The target was a WYL domain-containing protein from Paenibacillus.

Target sequence: MPRKYIGRQVEIVYLDRHGKVTQRNIEIHQIRNGNIYSTCLFTGGPRTFNEENVLAYRPVRTATRTA

Starting nanobody, numbered sequentially along the chain: QVQLQESGGGLVQAGGSLRLSCAASGGSISDLNLAWFRQAPGKAREFAAGIGSNGGGTDYEDSVKGRFTISRDNAKNTMYLQMNSLKPEDTAVYYCAADDWFLTSRIFLEDLMEYWGKGTQVTVSS

Predicted starting complex, target first:
Amino acid sequence: MPRKYIGRQVEIVYLDRHGKVTQRNIEIHQIRNGNIYSTCLFTGGPRTFNEENVLAYRPVRTATRTA
Amino acid sequence: QVQLQESGGGLVQAGGSLRLSCAASGGSISDLNLAWFRQAPGKAREFAAGIGSNGGGTDYEDSVKGRFTISRDNAKNTMYLQMNSLKPEDTAVYYCAADDWFLTSRIFLEDLMEYWGKGTQVTVSS
């Protein structure tokens, strides 16, 4: 994940610890020690992702929360 | 808005070769990931080959490795699939597809594809 996305909203495709592939819209607060510290745009709650398990990403096409 | 159109399908004898083309219009493929999916009669559509954007790598379904080669020519706005040593099991409708994800791995998931062609029939006879 490029550091230029810190402070920005991105959509990620993520491989979770159970082997499930998920898509999530997040706002990135910090990338540190291989971790992405974020807010989930759907729930508004904090969420940490392991950078190694991010399979794909792209900027959110709108600045709104996704359902 | 990108539109994709496949060509080059047809009937070929087992052991033969075909080259499929996927021409894009309405937008550039340069920043798009590209893939070929295929659907055999009575089966679900499945991944065959993929090629990432901007020097991204390629990936192939195990049954086609060593026989199929995916390539792209961004200047011609076209993707290709060279299919060699064809088998009757390769008989399917072949679809080109594209997405705009930034990939950190070689994934070409059907559910992530935004643009699809209408498909071209490939039939391999014994």

All structures and effects on binding were computed, not measured.

## Design 1

Three changes were made in the nanobody's CDR3 loop: Trp101 to Asn, Phe102 to Val and Thr104 to Ala. Trp101 had covered the target's Glu11, Ile12, Val13, Gln23 and Ala56 through Arg58. Phe102 had lain against target residues Tyr57 to Pro59, and Thr104 had hydrogen-bonded to the backbone of Val54 and Leu55.

The design ranked far worse, with no reliable binding pose. Shrinking all three side chains probably removed too much packing surface.

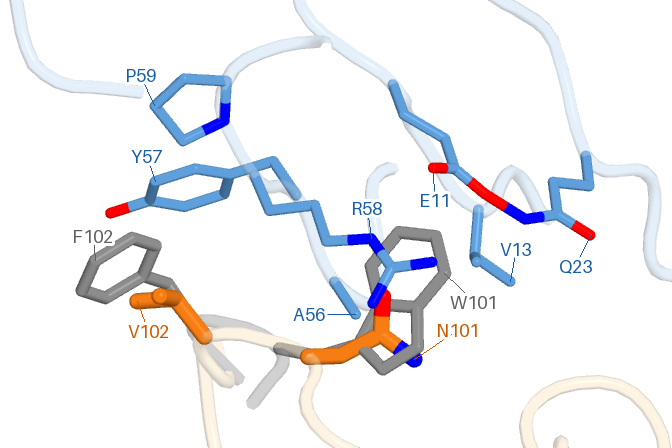
Trp101 to Asn and Phe102 to Val near target Val13, Tyr57 and Arg58, with old side chains gray, new ones orange and target residues blue. The close-ups each come from a single predicted structure, whose polar contacts are dashed; the text counts only contacts that most of the models share.

## Design 2

Asp100 to Pro, Ser105 to Asn and Leu112 to Asn were combined. Asp100 had formed a salt bridge with the target's Arg58, Ser105 had grazed its Leu55, and Leu112 had packed against its Val13.

These changes were predicted to destabilize the complex severely, and no pose was dependable. Lost charge pairing, lost hydrophobic contact or proline's backbone constraint could each have contributed.

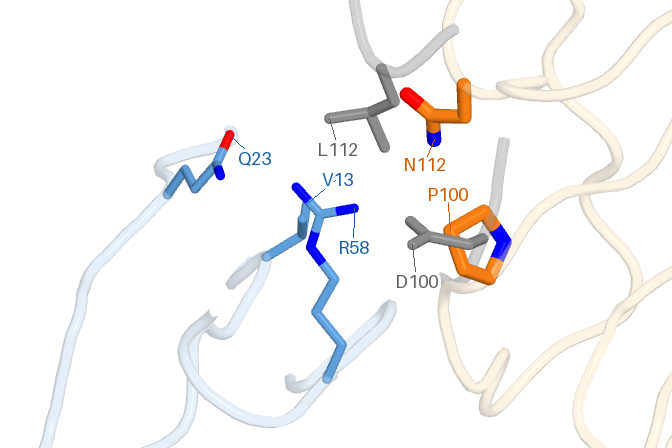
Leu112 to Asn and Asp100 to Pro, with target Val13, Gln23 and Arg58.

## Design 3

Trp101 to Ile alone replaced the ring spanning the target's strands from Val13 to Arg58.

Binding was predicted to diminish sharply, and the nanobody could not be placed with confidence. Hydrophobicity was apparently not enough: a branched side chain probably could not cover this patch as a flat ring did.

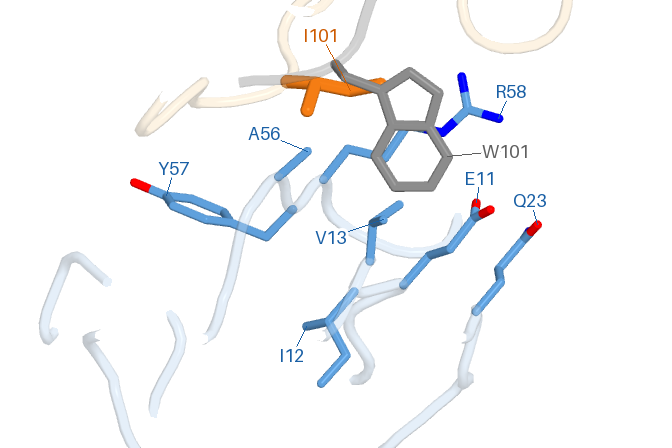
Trp101 to Ile, with target Glu11, Val13, Ala56 and Arg58.

## Design 4

Trp101 to Phe came with Thr104 to Val and Asp111 to Thr. Trp101 had occupied the patch around the target's Val13, Thr104 had hydrogen-bonded to its backbone and packed on its Leu55 and Tyr57, and Asp111 had lacked a steady partner.

The design ranked better and became the parent. Phe101 kept most of tryptophan's contacts, giving up Ile12 and Gln23, while Thr111 hydrogen-bonded to Gln23. Val104 lost the hydroxyl's bonds but retained its packing and backbone bond to Leu55, and the nanobody's Ser105 also gained a backbone bond and packing there. The loop may have settled more closely along the target strand, though no single change could be credited.

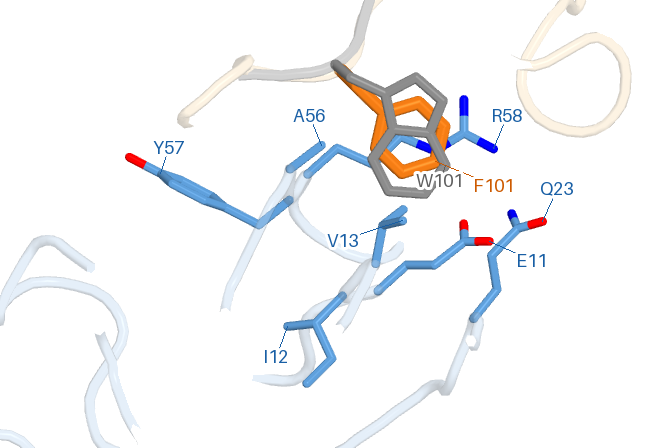
Trp101 to Phe, with target Val13, Gln23, Ala56 and Arg58.

## Design 5

Ser105 to Asn altered a residue that now packed on the target's Leu55 and bonded to its backbone.

This was expected to be a weaker binder than the parent. Asn105 only brushed Leu55, the nanobody's Ile107 lost contact with it, and Thr111 lost its bond to Gln23. The amide seemed to unsettle the surrounding loop.

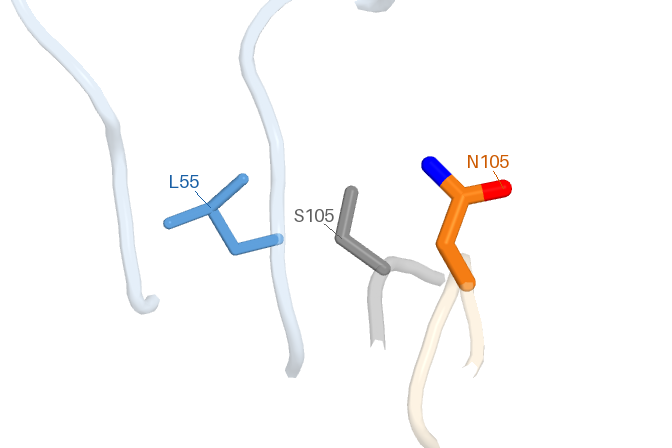
Ser105 to Asn beside target Leu55.

## Design 6

Val104 to Ile enlarged a side chain resting on the target's Leu55 and Tyr57.

The ranking hardly moved, and valine stayed. Ile104 preserved the backbone bond and also reached the target's Val54, suggesting room for an extra carbon but little reward for it.

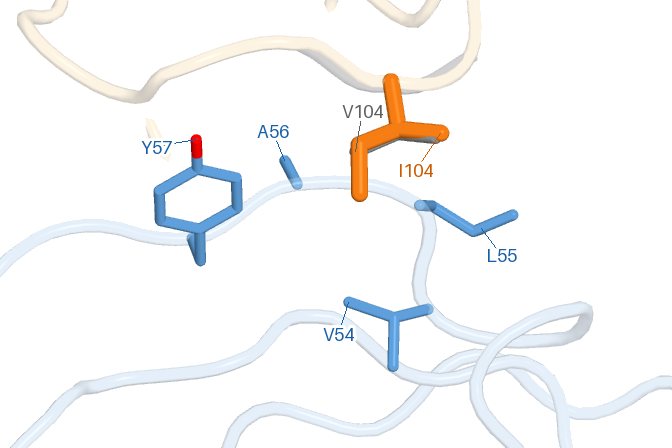
Val104 to Ile, with target Val54, Leu55 and Tyr57.

## Design 7

Asp100 to Leu, Phe101 to Tyr and Leu103 to Gly were made together. Asp100 had paired with the target's Arg58 and Arg61, Phe101 had covered the Val13 patch, and Leu103 had lightly touched the target's Leu55 and Ala56.

The combination was predicted to destabilize the complex greatly, leaving no credible pose. Removing the charge, adding a hydroxyl and loosening the backbone with glycine were all plausible causes.

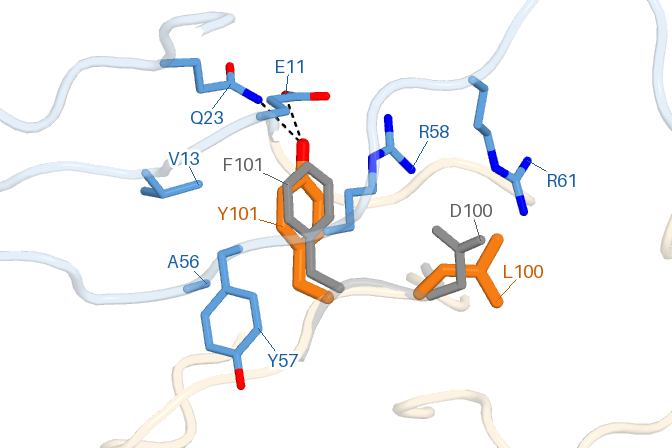
Phe101 to Tyr and Asp100 to Leu, with target Val13, Arg58 and Arg61.

## Design 8

Phe101 to Tyr was next joined by Leu103 to Glu and Thr111 to His. The parent's ring packed between the target's Glu11 and Arg58, Leu103 was marginal, and Thr111 bonded to the target's Gln23.

The design ranked far worse. Tyr101 kept the packing and added hydrogen bonds to Glu11, Gln23 and Arg58, but Glu103 remained marginal and His111 merely grazed Gln23. The new bonds may not have repaid the cost of displacing water, or the other changes may have outweighed them.

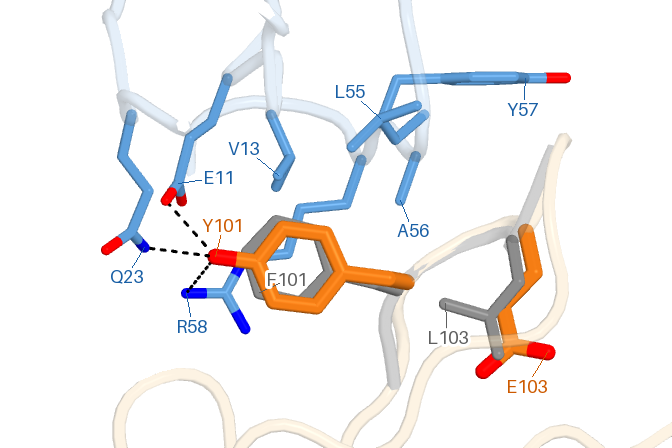
Phe101 to Tyr and Leu103 to Glu, with target Glu11, Gln23, Leu55 and Arg58.

## Design 9

Ser105 to Lys put a long, positively charged side chain where serine had packed on and bonded to the target's Leu55.

The change was predicted to boost binding, and this design became the parent. Lys105 made the same contacts as serine, so they did not explain the gain. Attraction to the target's nearby Glu52 was conceivable, but no salt bridge appeared.

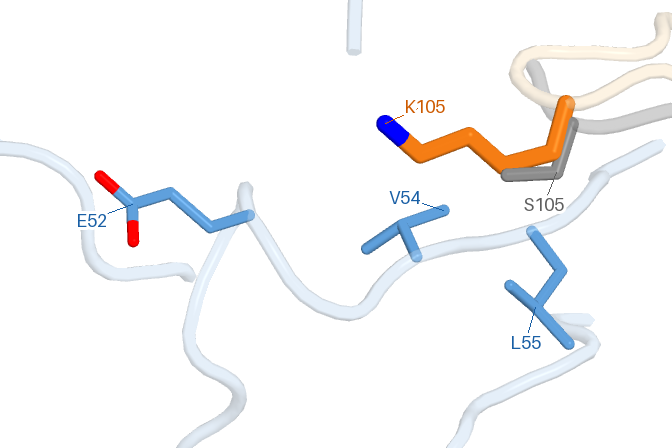
Ser105 to Lys, with target Glu52, Val54 and Leu55.

## Design 10

Ile107 to Phe replaced another residue packing on the target's Leu55.

A much weaker binder was expected. Phe107 reached the target's Ala56 as well, but Thr111 lost its bond to Gln23, suggesting that the bulky ring displaced part of the loop.

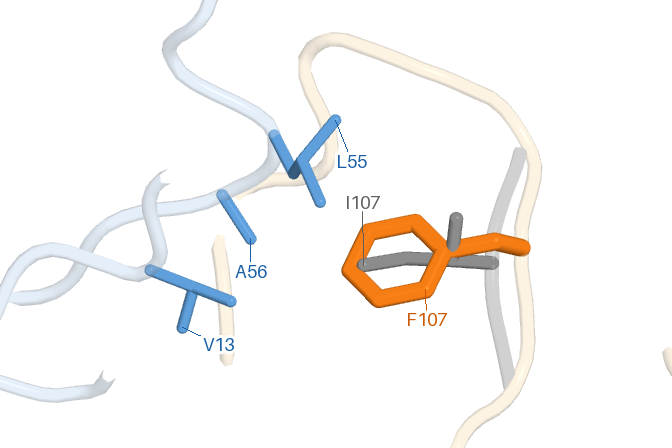
Ile107 to Phe, with target Val13, Leu55 and Ala56.

## Design 11

Glu114 to Asp shortened an acid that bridged the target's Arg58 and Arg61.

Predicted binding was essentially unchanged, and the parent was retained. Asp114 paired only with Arg58, so the link to Arg61 seemed dispensable.

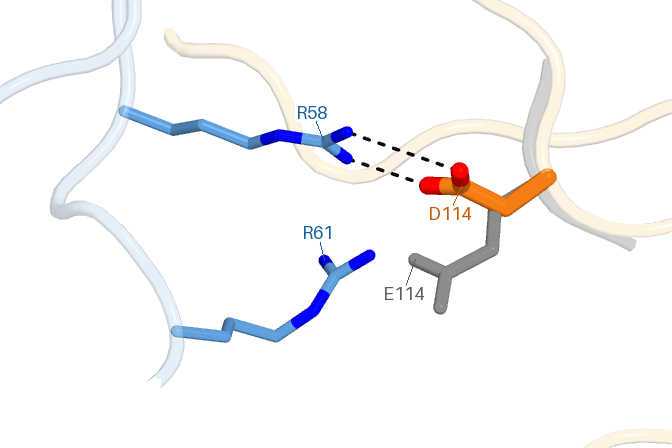
Glu114 to Asp, with target Arg58 and Arg61.

## Design 12

Phe101 to Thr, Lys105 to Asp and Thr111 to Gln altered residues contacting the target's Val13 patch, Leu55 and Gln23, respectively.

The design ranked far below the parent and had no trustworthy pose. Losing the ring was a likely cause, given design 3, although the charge reversal and longer side chain at 111 could also have mattered.

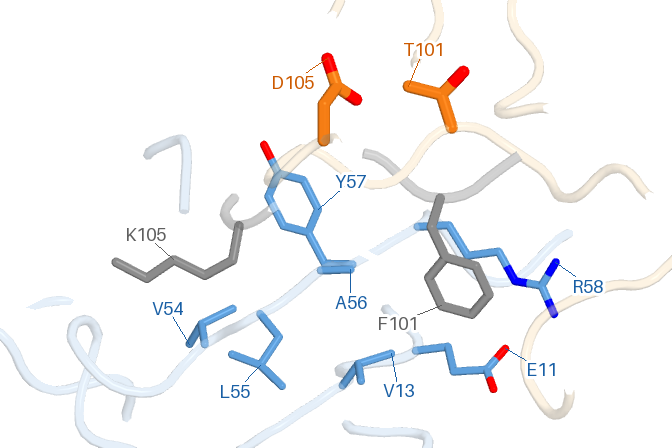
Phe101 to Thr and Lys105 to Asp laid onto the parent's pose, with target Val13, Leu55 and Arg58.

## Design 13

Phe102 to Val removed a ring lying against the target's Tyr57, Arg58 and Pro59.

It ranked level with the parent and was not adopted. Val102 kept only the packing and backbone bond with Tyr57, which apparently sufficed. This hinted that design 1 had suffered mainly from its other changes.

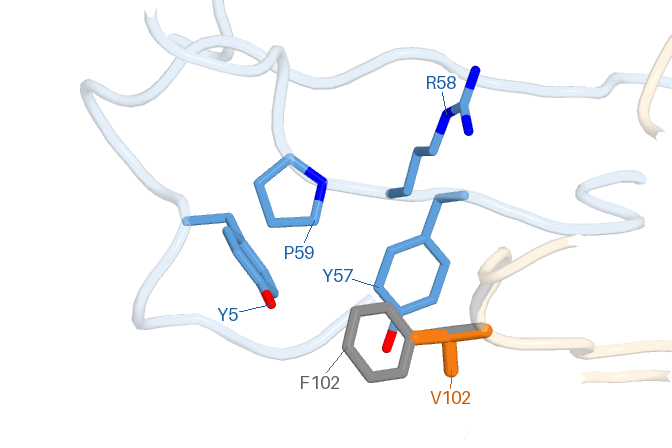
Phe102 to Val, with target Tyr57, Arg58 and Pro59.

## Design 14

Glu114 to Ser removed the charge that paired with the target's Arg58 and Arg61.

No appreciable effect on binding was predicted, and glutamate stayed. Ser114 hydrogen-bonded to Arg58. The salt bridges probably added little, perhaps because Asp100 already engaged both arginines.

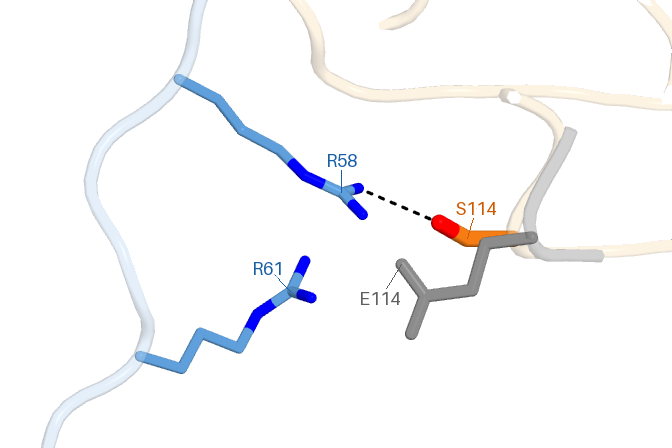
Glu114 to Ser, with target Arg58 and Arg61.

## Design 15

Phe101 to Gln put a flexible amide in place of the ring contacting the target's Glu11, Val13 and Ala56 through Arg58.

Binding was predicted to diminish greatly. Gln101 packed on Ala56 and Arg58 and bonded to the Tyr57 backbone, but left Glu11 and Val13, while Thr111 lost Gln23. A hydrogen bond seemed a poor substitute for aromatic packing across the strands.

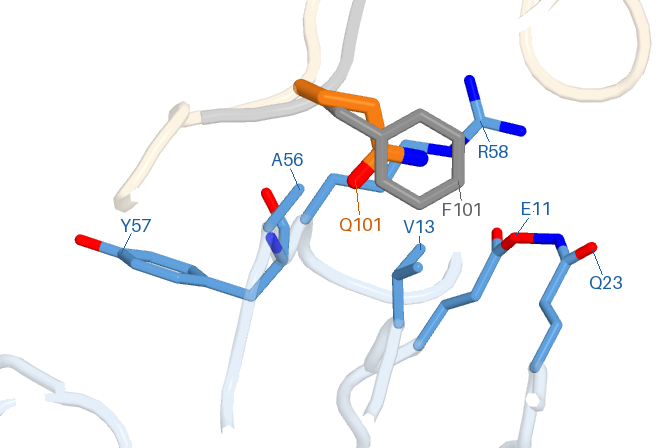
Phe101 to Gln, with target Glu11, Val13, Tyr57 and Arg58.

## Design 16

Leu109 to Phe enlarged a residue that only skimmed the target's Val21.

The design ranked about the same, and leucine stayed. Phe109 packed against Val21, but this seemingly peripheral contact brought no clear benefit.

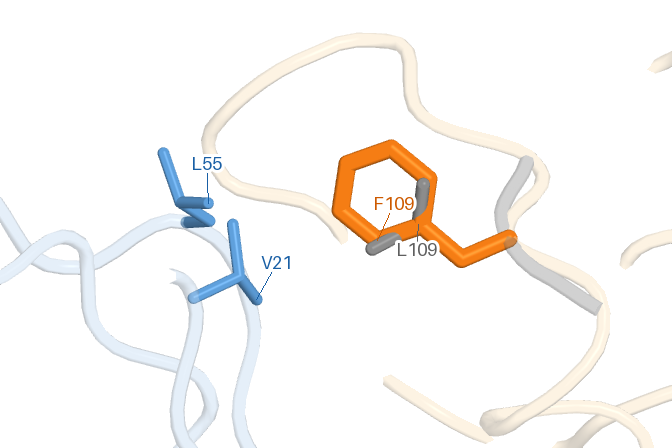
Leu109 to Phe, with target Val21 and Leu55.

## What the predictions favored

Design 9 was the best overall. It carried Trp101 to Phe, Thr104 to Val, Ser105 to Lys and Asp111 to Thr, and ranked far better than the start, with a confidently modelled interface.

Final sequence: QVQLQESGGGLVQAGGSLRLSCAASGGSISDLNLAWFRQAPGKAREFAAGIGSNGGGTDYEDSVKGRFTISRDNAKNTMYLQMNSLKPEDTAVYYCAADDFFLVKRIFLETLMEYWGKGTQVTVSS

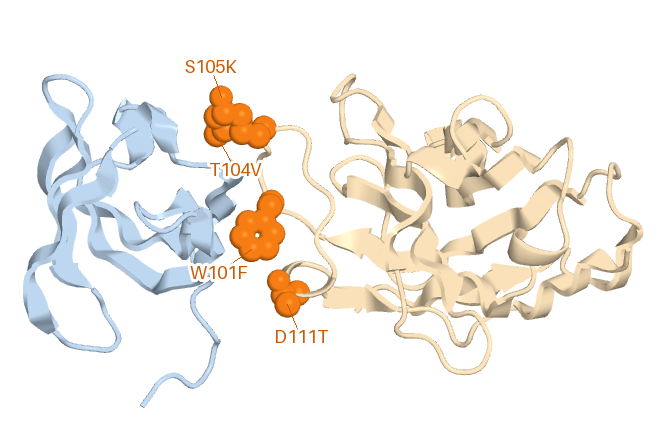
The final complex, with the target pale blue, the nanobody pale orange and side chains differing from the start as orange spheres.

The predictions favored a CDR3 running along the target's Leu55 to Tyr57, held by backbone hydrogen bonds from positions 102, 104 and 105. An aromatic ring at 101, phenylalanine in the best design, covered the target's Val13 and Ala56. Val or Ile suited 104, Lys was preferred at 105, and Ile107 packed on Leu55. Thr111 bonded to Gln23, a contact lost in several poorer designs. Asp100 against the arginines and Leu112 against Val13 appeared worth keeping, though neither was changed alone.

Positions 102, 109 and 114 tolerated the changes tried. The predictions disfavored nonaromatic residues at 101, Asn at 105 and Phe at 107, and Tyr101 appeared only in combinations that ranked far worse.